A binder for this site on a SnoaL-like domain-containing protein faces a mixed chemical problem. Aliphatic and aromatic side chains, which favor burial, lie among acidic groups, amides and loop backbone, which need polar partners if they are to give up their water.

The target sequence is: MRNTLRNFSFILLCATAGMVQAADDAKAVVEGYMAAWNAHDVDKAASFLAEDAVYFDATVGTPQKGRVAARDNVIKVFVGAVPDLTWKMTSEPIVSPDGIAFQWEFAGNNSGAWSAETPATNKPLKFEGVSFVRVKDGKITYQGDYYDALGFNKQLGW

The starting design, a helical minibinder of 86 residues, is: GEKVRYSHLEVVILMNYMIGKFLKKHGLDDPEIFRRLQRRARRALRPLIRELEGGFTREELREFLRRFRAMMRRVEEEFLRELRRE

A model of the two together, with the target as the first chain:
Amino acid sequence: MRNTLRNFSFILLCATAGMVQAADDAKAVVEGYMAAWNAHDVDKAASFLAEDAVYFDATVGTPQKGRVAARDNVIKVFVGAVPDLTWKMTSEPIVSPDGIAFQWEFAGNNSGAWSAETPATNKPLKFEGVSFVRVKDGKITYQGDYYDALGFNKQLGW
Amino acid sequence: GEKVRYSHLEVVILMNYMIGKFLKKHGLDDPEIFRRLQRRARRALRPLIRELEGGFTREELREFLRRFRAMMRRVEEEFLRELRRE
């Protein structure tokens, strides 16, 4: 009886400690991911994504499926177009065992081309948004970005 | 041949760039007018969007961009005619 009650209390304490650790791990993964973006290291940033990660940019409307797609179709495009970018949280994030949501600011100068067809504007760019990110086993499995597309286009003279 | 990449993001950015140039050329540089034309262009883009998922040979990308630019031109011309009737 006494051993059973002690073991139950220990199991409950371990379960709550595990939930706190998982939430702290998710925040640390996202902070490392953002640090890699701020270092302008495309491959390092992509390494935080799971192989089958989904990257959803609400302005684009079609998800990118897989780490390689997210790396090449999103991260590389933004880092290339805005090689001095900064990306930072602007408030304390909301953290749960299976995800993190946070407000952010993206800023820099559009000194690189967006593609062969879309040249650099050489204009400053600064816009705000919200991301929802799921983390599992130390990797990002989902990133959804929701931001001010009108502000983005206006700043680039579009 | 070799596959090259052209993403949904790059297409949407190109679309917005072309809309901005078109509206400025016609003295229609207004956020509400931009949003109206953008809405039409996104609708017209919808059938083309699936073609981006598999990657392209260089020739396939040239053809895709040719069709995309032709689509944009048609949308822009129809939009300008609509505005003249208003």

All structures and outcomes here are predictions from a model, and none has been checked by experiment. Each variant is made from the best design so far, the incumbent, and compared with it.

What does Y6L do in the loop before the binder's first helix? It is predicted to be strongly deleterious. Binder Y6 lies against target S115 and E117 and hydrogen bonds to both, whereas the leucine variant cannot be placed reliably on the target. Leucine has neither ring nor hydroxyl, so it probably suits this polar loop poorly. The starting design remains the incumbent.

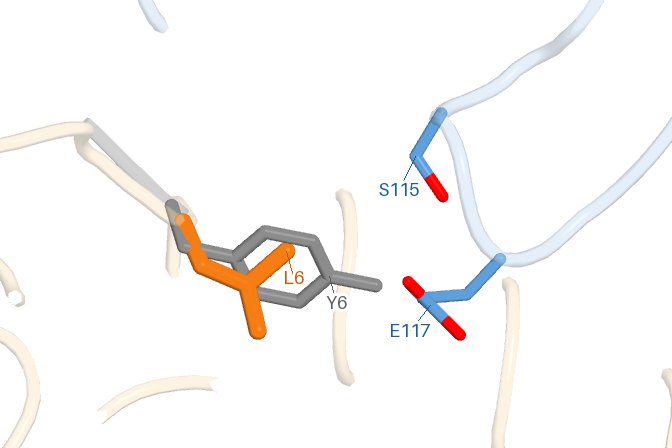
Y6L is shown with the old side chain in gray, the new one in orange, and target S115 and E117 in blue. These views use one predicted model apiece and draw its polar contacts as dashes; the description keeps to bonds found in a majority of the models.

How does S7M, next along that loop, fare? The prediction is strongly deleterious. Binder S7 touches target N73 and hydrogen bonds to its backbone; with methionine, the model finds no dependable arrangement of the complex. A small hydroxyl can approach a backbone closely, and a long nonpolar side chain plausibly loses both the fit and the bond.

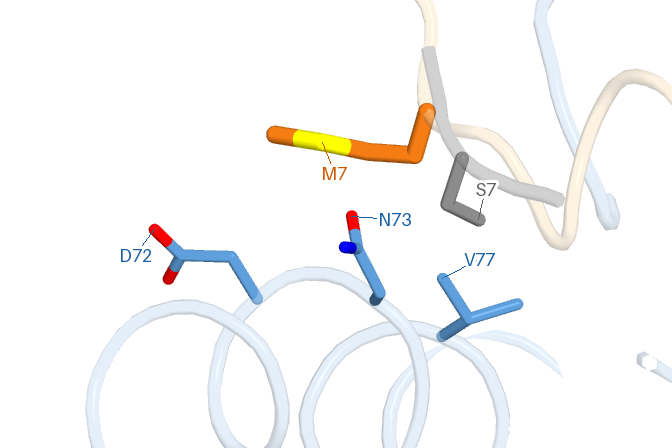
S7M is shown with target D72, N73 and V77.

What happens with H8W/L9Y/F34T, which alters the first and second helices? Together the swaps are predicted to be deleterious. Binder H8 touches target V60 and T62, while W8 keeps T62 and hydrogen bonds to it. Binder L9 rests against target V60, V77 and F78; Y9 trades V77 for V74 and hydrogen bonds to target D57. Binder F34 meets target W158, but T34 meets L150 instead.

Elsewhere, binder Y6 loses target S115 and binder E10 loses target V77. The new hydrogen bonds apparently fail to offset the losses, though no single swap can be blamed.

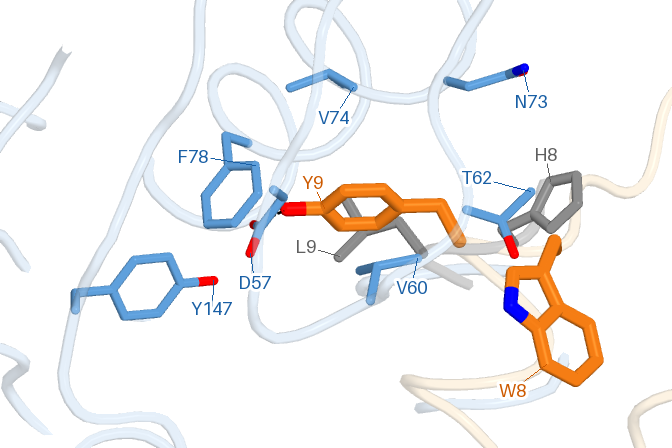
L9Y and H8W are shown with target residues including D57, V60, T62 and F78.

What follows from L14A in the first helix? This swap is predicted to be strongly deleterious. Binder L14 lies against target E117, and the alanine variant has no trustworthy placement. Glutamate has a nonpolar stem beneath its charge, which leucine may cover and a lone methyl group may not reach.

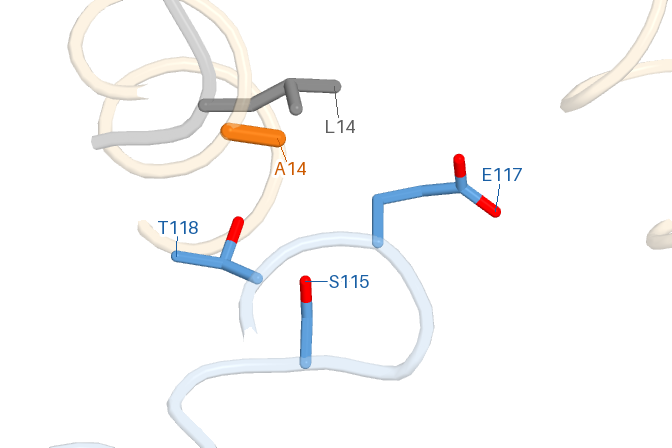
L14A is shown beside target S115, E117 and T118.

And Y17L, a turn further along? It too comes out as strongly deleterious in the prediction. Binder Y17 spans target T118, P119 and W158, but with leucine the docking is uncertain. Flat aromatic rings pair well with proline and tryptophan, suggesting that hydrophobicity alone is not enough here.

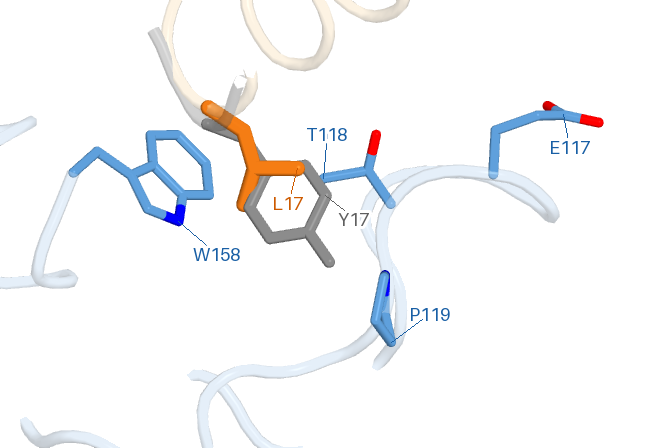
Y17L is shown with target E117, T118, P119 and W158.

How does the second helix respond to F34K? The swap is predicted to be beneficial, and this variant becomes the incumbent. Binder F34 simply touches target W158, while K34 keeps that contact and adds a hydrogen bond to its backbone. Lysine's hydrocarbon stem and terminal amine may serve both purposes at the end of the target chain. Binder L9 also gains target T59 and N73, and binder V12 gains target T59.

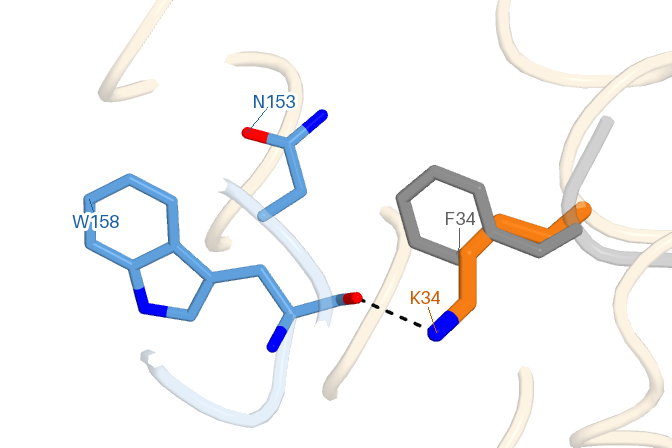
F34K is shown with target N153 and W158.

What is the effect of V12A in the first helix? It is predicted to be deleterious, so valine stays. Both side chains touch target T59, and the local contacts therefore do not explain the result. Nearby, binder H8 loses target V60 and a hydrogen bond to T62 while gaining Q64, and binder L9 gains target V74. Valine may help to seat this end of the helix.

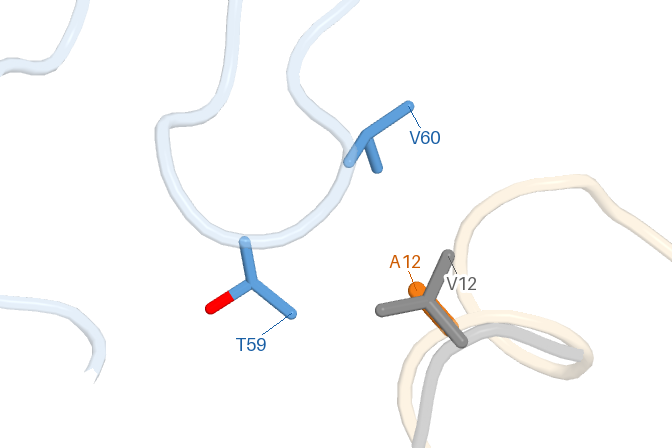
V12A is shown next to target T59 and V60.

What comes of E10Q/P31D/K34W, spread over the first two helices? The combination is predicted to be beneficial, and all three swaps enter the incumbent. Binder Q10 retains the contacts of E10 with target V77 and S115 and adds a hydrogen bond to the backbone of target W114; an amide can donate such a bond, unlike a carboxylate. Binder P31 has no steady partner, whereas D31 touches target L150 and forms a salt bridge with K154.

Binder W34 gives up the contacts of K34 with target W158 and covers target A149, L150 and N153, a helical surface that seems suited to a broad ring. Binder L9 also gains target V74. Each swap has a plausible benefit, but this variant cannot divide the credit.

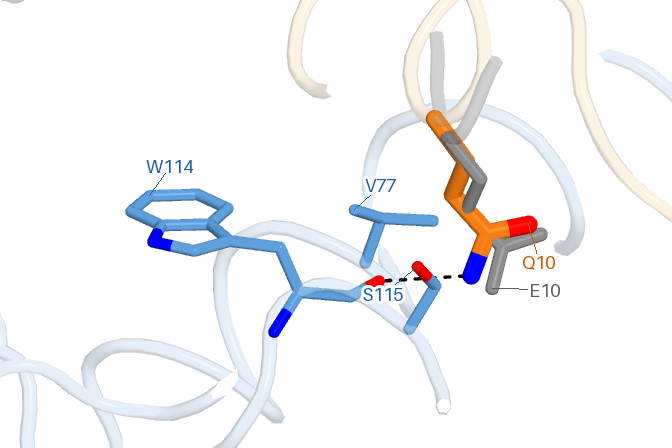
E10Q is shown with target V77, W114 and S115.

What about H8P, at the start of the first helix? Proline is predicted to be beneficial and is carried forward. Binder H8 touches target V60, while P8 meets target Q64. Binder R42 gains a hydrogen bond to the backbone of target A58, and binder V12 loses target T59. Proline is well tolerated where a helix begins, and its rigidity may steady the neighboring interface residues.

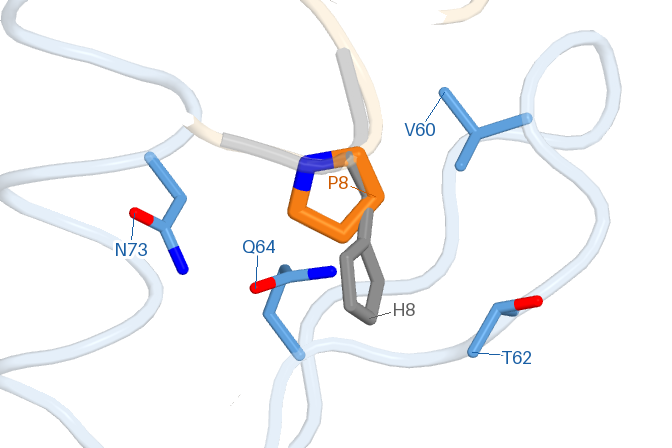
H8P is shown with target V60, T62, Q64 and N73.

How does N16R, midway along the first helix, compare with this incumbent? The predicted effect is strongly deleterious. Binder N16 is linked to target N153 by a backbone hydrogen bond; R16 only touches N153 and bonds to target T59 instead. Binder E53 gains a salt bridge with target K65, but binder R5 loses its salt bridge with target D72, and binder Y6 its hydrogen bond to target S115. Accommodating the long arginine may disturb the binder's opening loop.

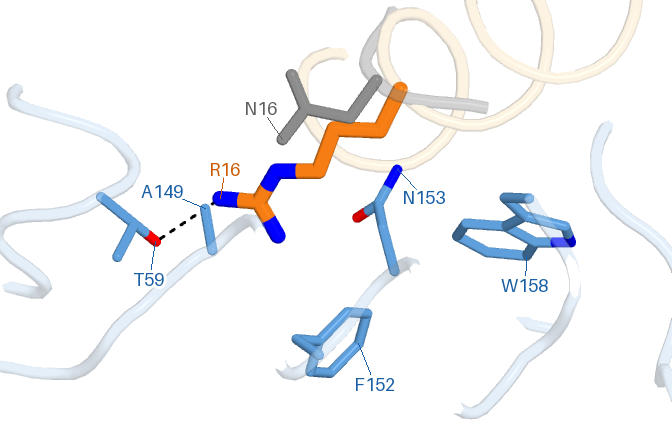
N16R is shown with target residues including T59, N153 and W158.

What does W34F, a return to the starting residue, do? It is predicted to be deleterious, and tryptophan is kept. The smaller ring retains target L150 and N153 but loses A149. Binder R5 again parts from target D72, and binder Y6 loses its bond to target S115, although binder V12, R50 and E53 gain contacts with target T59, T62 and Q64, respectively. This isolated swap favors tryptophan over phenylalanine, probably for its wider coverage.

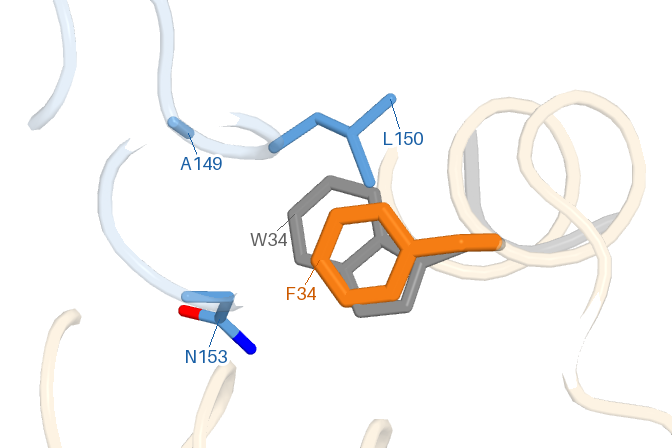
W34F is shown against target A149, L150 and N153.

What happens when the first helix carries I13E? The variant is predicted to be strongly deleterious. Binder E13 touches target W114 and W158, just as I13 does, but the binder shifts position. Binder N16 gains contacts with target N153 and W158, while the links from binder R5 to target D72 and the hydrogen bond from binder Y6 to target S115 disappear. The likely cost is removing water from a carboxylate between two tryptophans.

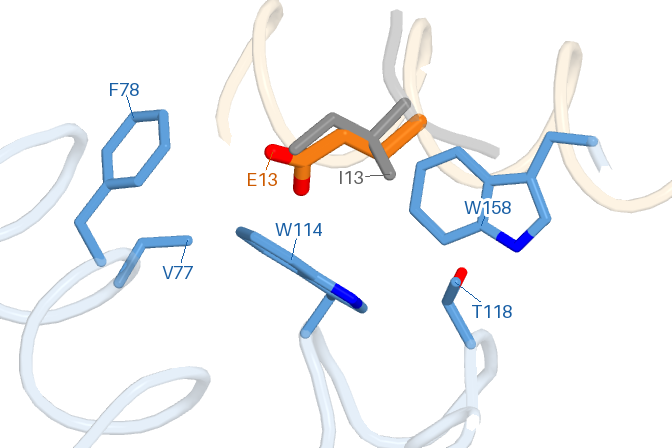
I13E is shown with target V77, F78, W114, T118 and W158.

How does S7R/P8A/L9Q fare, where the loop joins the first helix? This set is predicted to be deleterious. Binder R7 only grazes target N73, without the backbone hydrogen bond that serine makes. Binder A8 brushes target V60 and Q64, where proline sits firmly against Q64. Binder Q9 keeps target V60 and F78 and hydrogen bonds to D57, but gives up V74 and V77.

Binder R5 also loses target D72, and binder K24 its packing with target W158. The causes cannot be separated, but once again a bond to target D57 accompanies a poorer design.

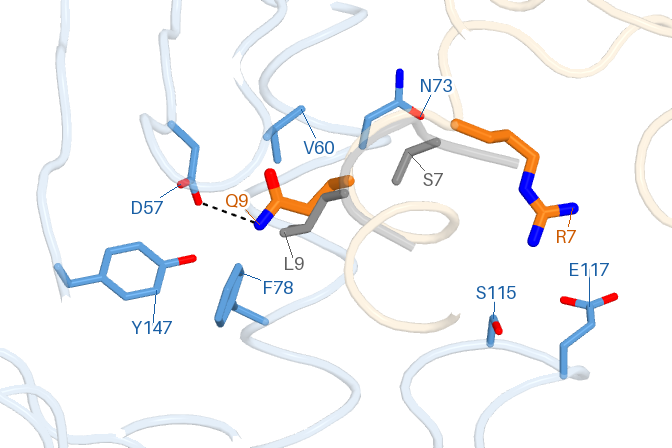
L9Q and S7R are shown with target residues including D57, V60, N73 and F78.

What does L9P do on its own? The swap is predicted to be deleterious. Binder L9 reaches target V60, V74, V77 and F78, whereas P9 keeps only V60 of these and meets Q64 and N73. Binder S7 loses its hydrogen bond to the backbone of target N73, though binder V12 regains target T59. Proline seems too short to fill the hydrophobic patch.

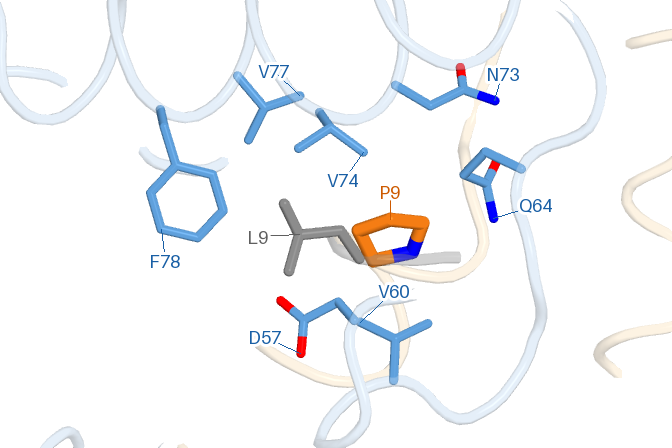
L9P is shown with target residues including V60, Q64, N73, V74, V77 and F78.

And R42V in the second helix? A deleterious effect is predicted, leaving the incumbent unchanged. Binder R42 lies along target T59 and hydrogen bonds to the backbone of A58 and T59. V42 makes no lasting contact, and binder V12 picks up target T59. Valine has neither the reach nor the donor groups of arginine, which probably explains the loss.

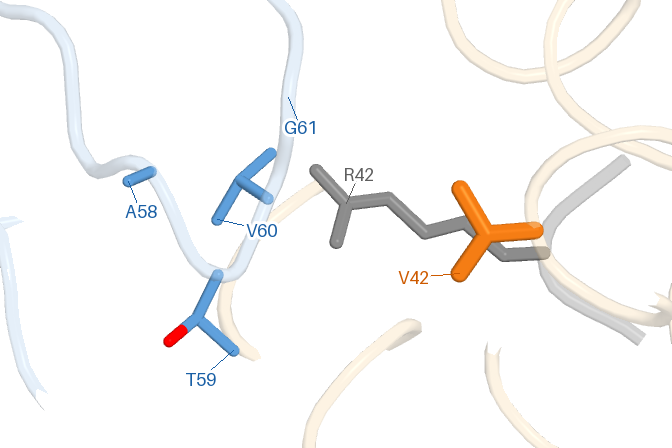
R42V is shown with target A58, T59, V60 and G61.

The best design overall carries H8P/E10Q/P31D/F34W relative to the start. It is predicted to be far better than the starting design, and its interface is modelled with confidence.

Its sequence is: GEKVRYSPLQVVILMNYMIGKFLKKHGLDDDEIWRRLQRRARRALRPLIRELEGGFTREELREFLRRFRAMMRRVEEEFLRELRRE

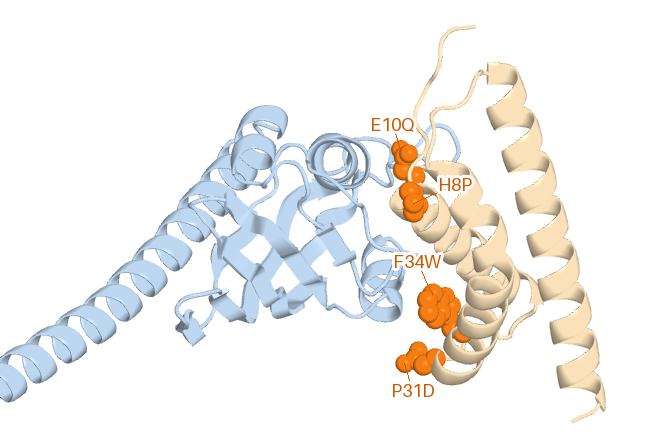
The whole final complex is shown with the target in pale blue, the binder in pale orange, and side chains that differ from the start as orange spheres.

For this target, the predictions favor a largely nonpolar face on the binder's first helix: leucine at 9 for target V60, V74, V77 and F78, valine at 12 near target V60, isoleucine at 13 for target W114 and W158, leucine at 14 against target E117, and tyrosine at 17 for target T118 and W158. They also favor proline at binder position 8 and a broad tryptophan at 34, over target A149, L150 and N153.

Around this face, they favor well-placed polar groups: binder Y6 for target S115 and E117, a small S7 for the backbone of target N73, and a long R42 for the backbone of target A58 and T59. Binder Q10 and D31 fit the pattern, although they are supported only as part of a combination, and the salt bridge from binder R5 to target D72 is missing from several poorer variants. The predictions argue against charge at binder position 13, arginine at 16, proline at 9 and, less certainly, polar groups at 9, as well as against trimming the side chains at 6, 12, 14, 17 or 42.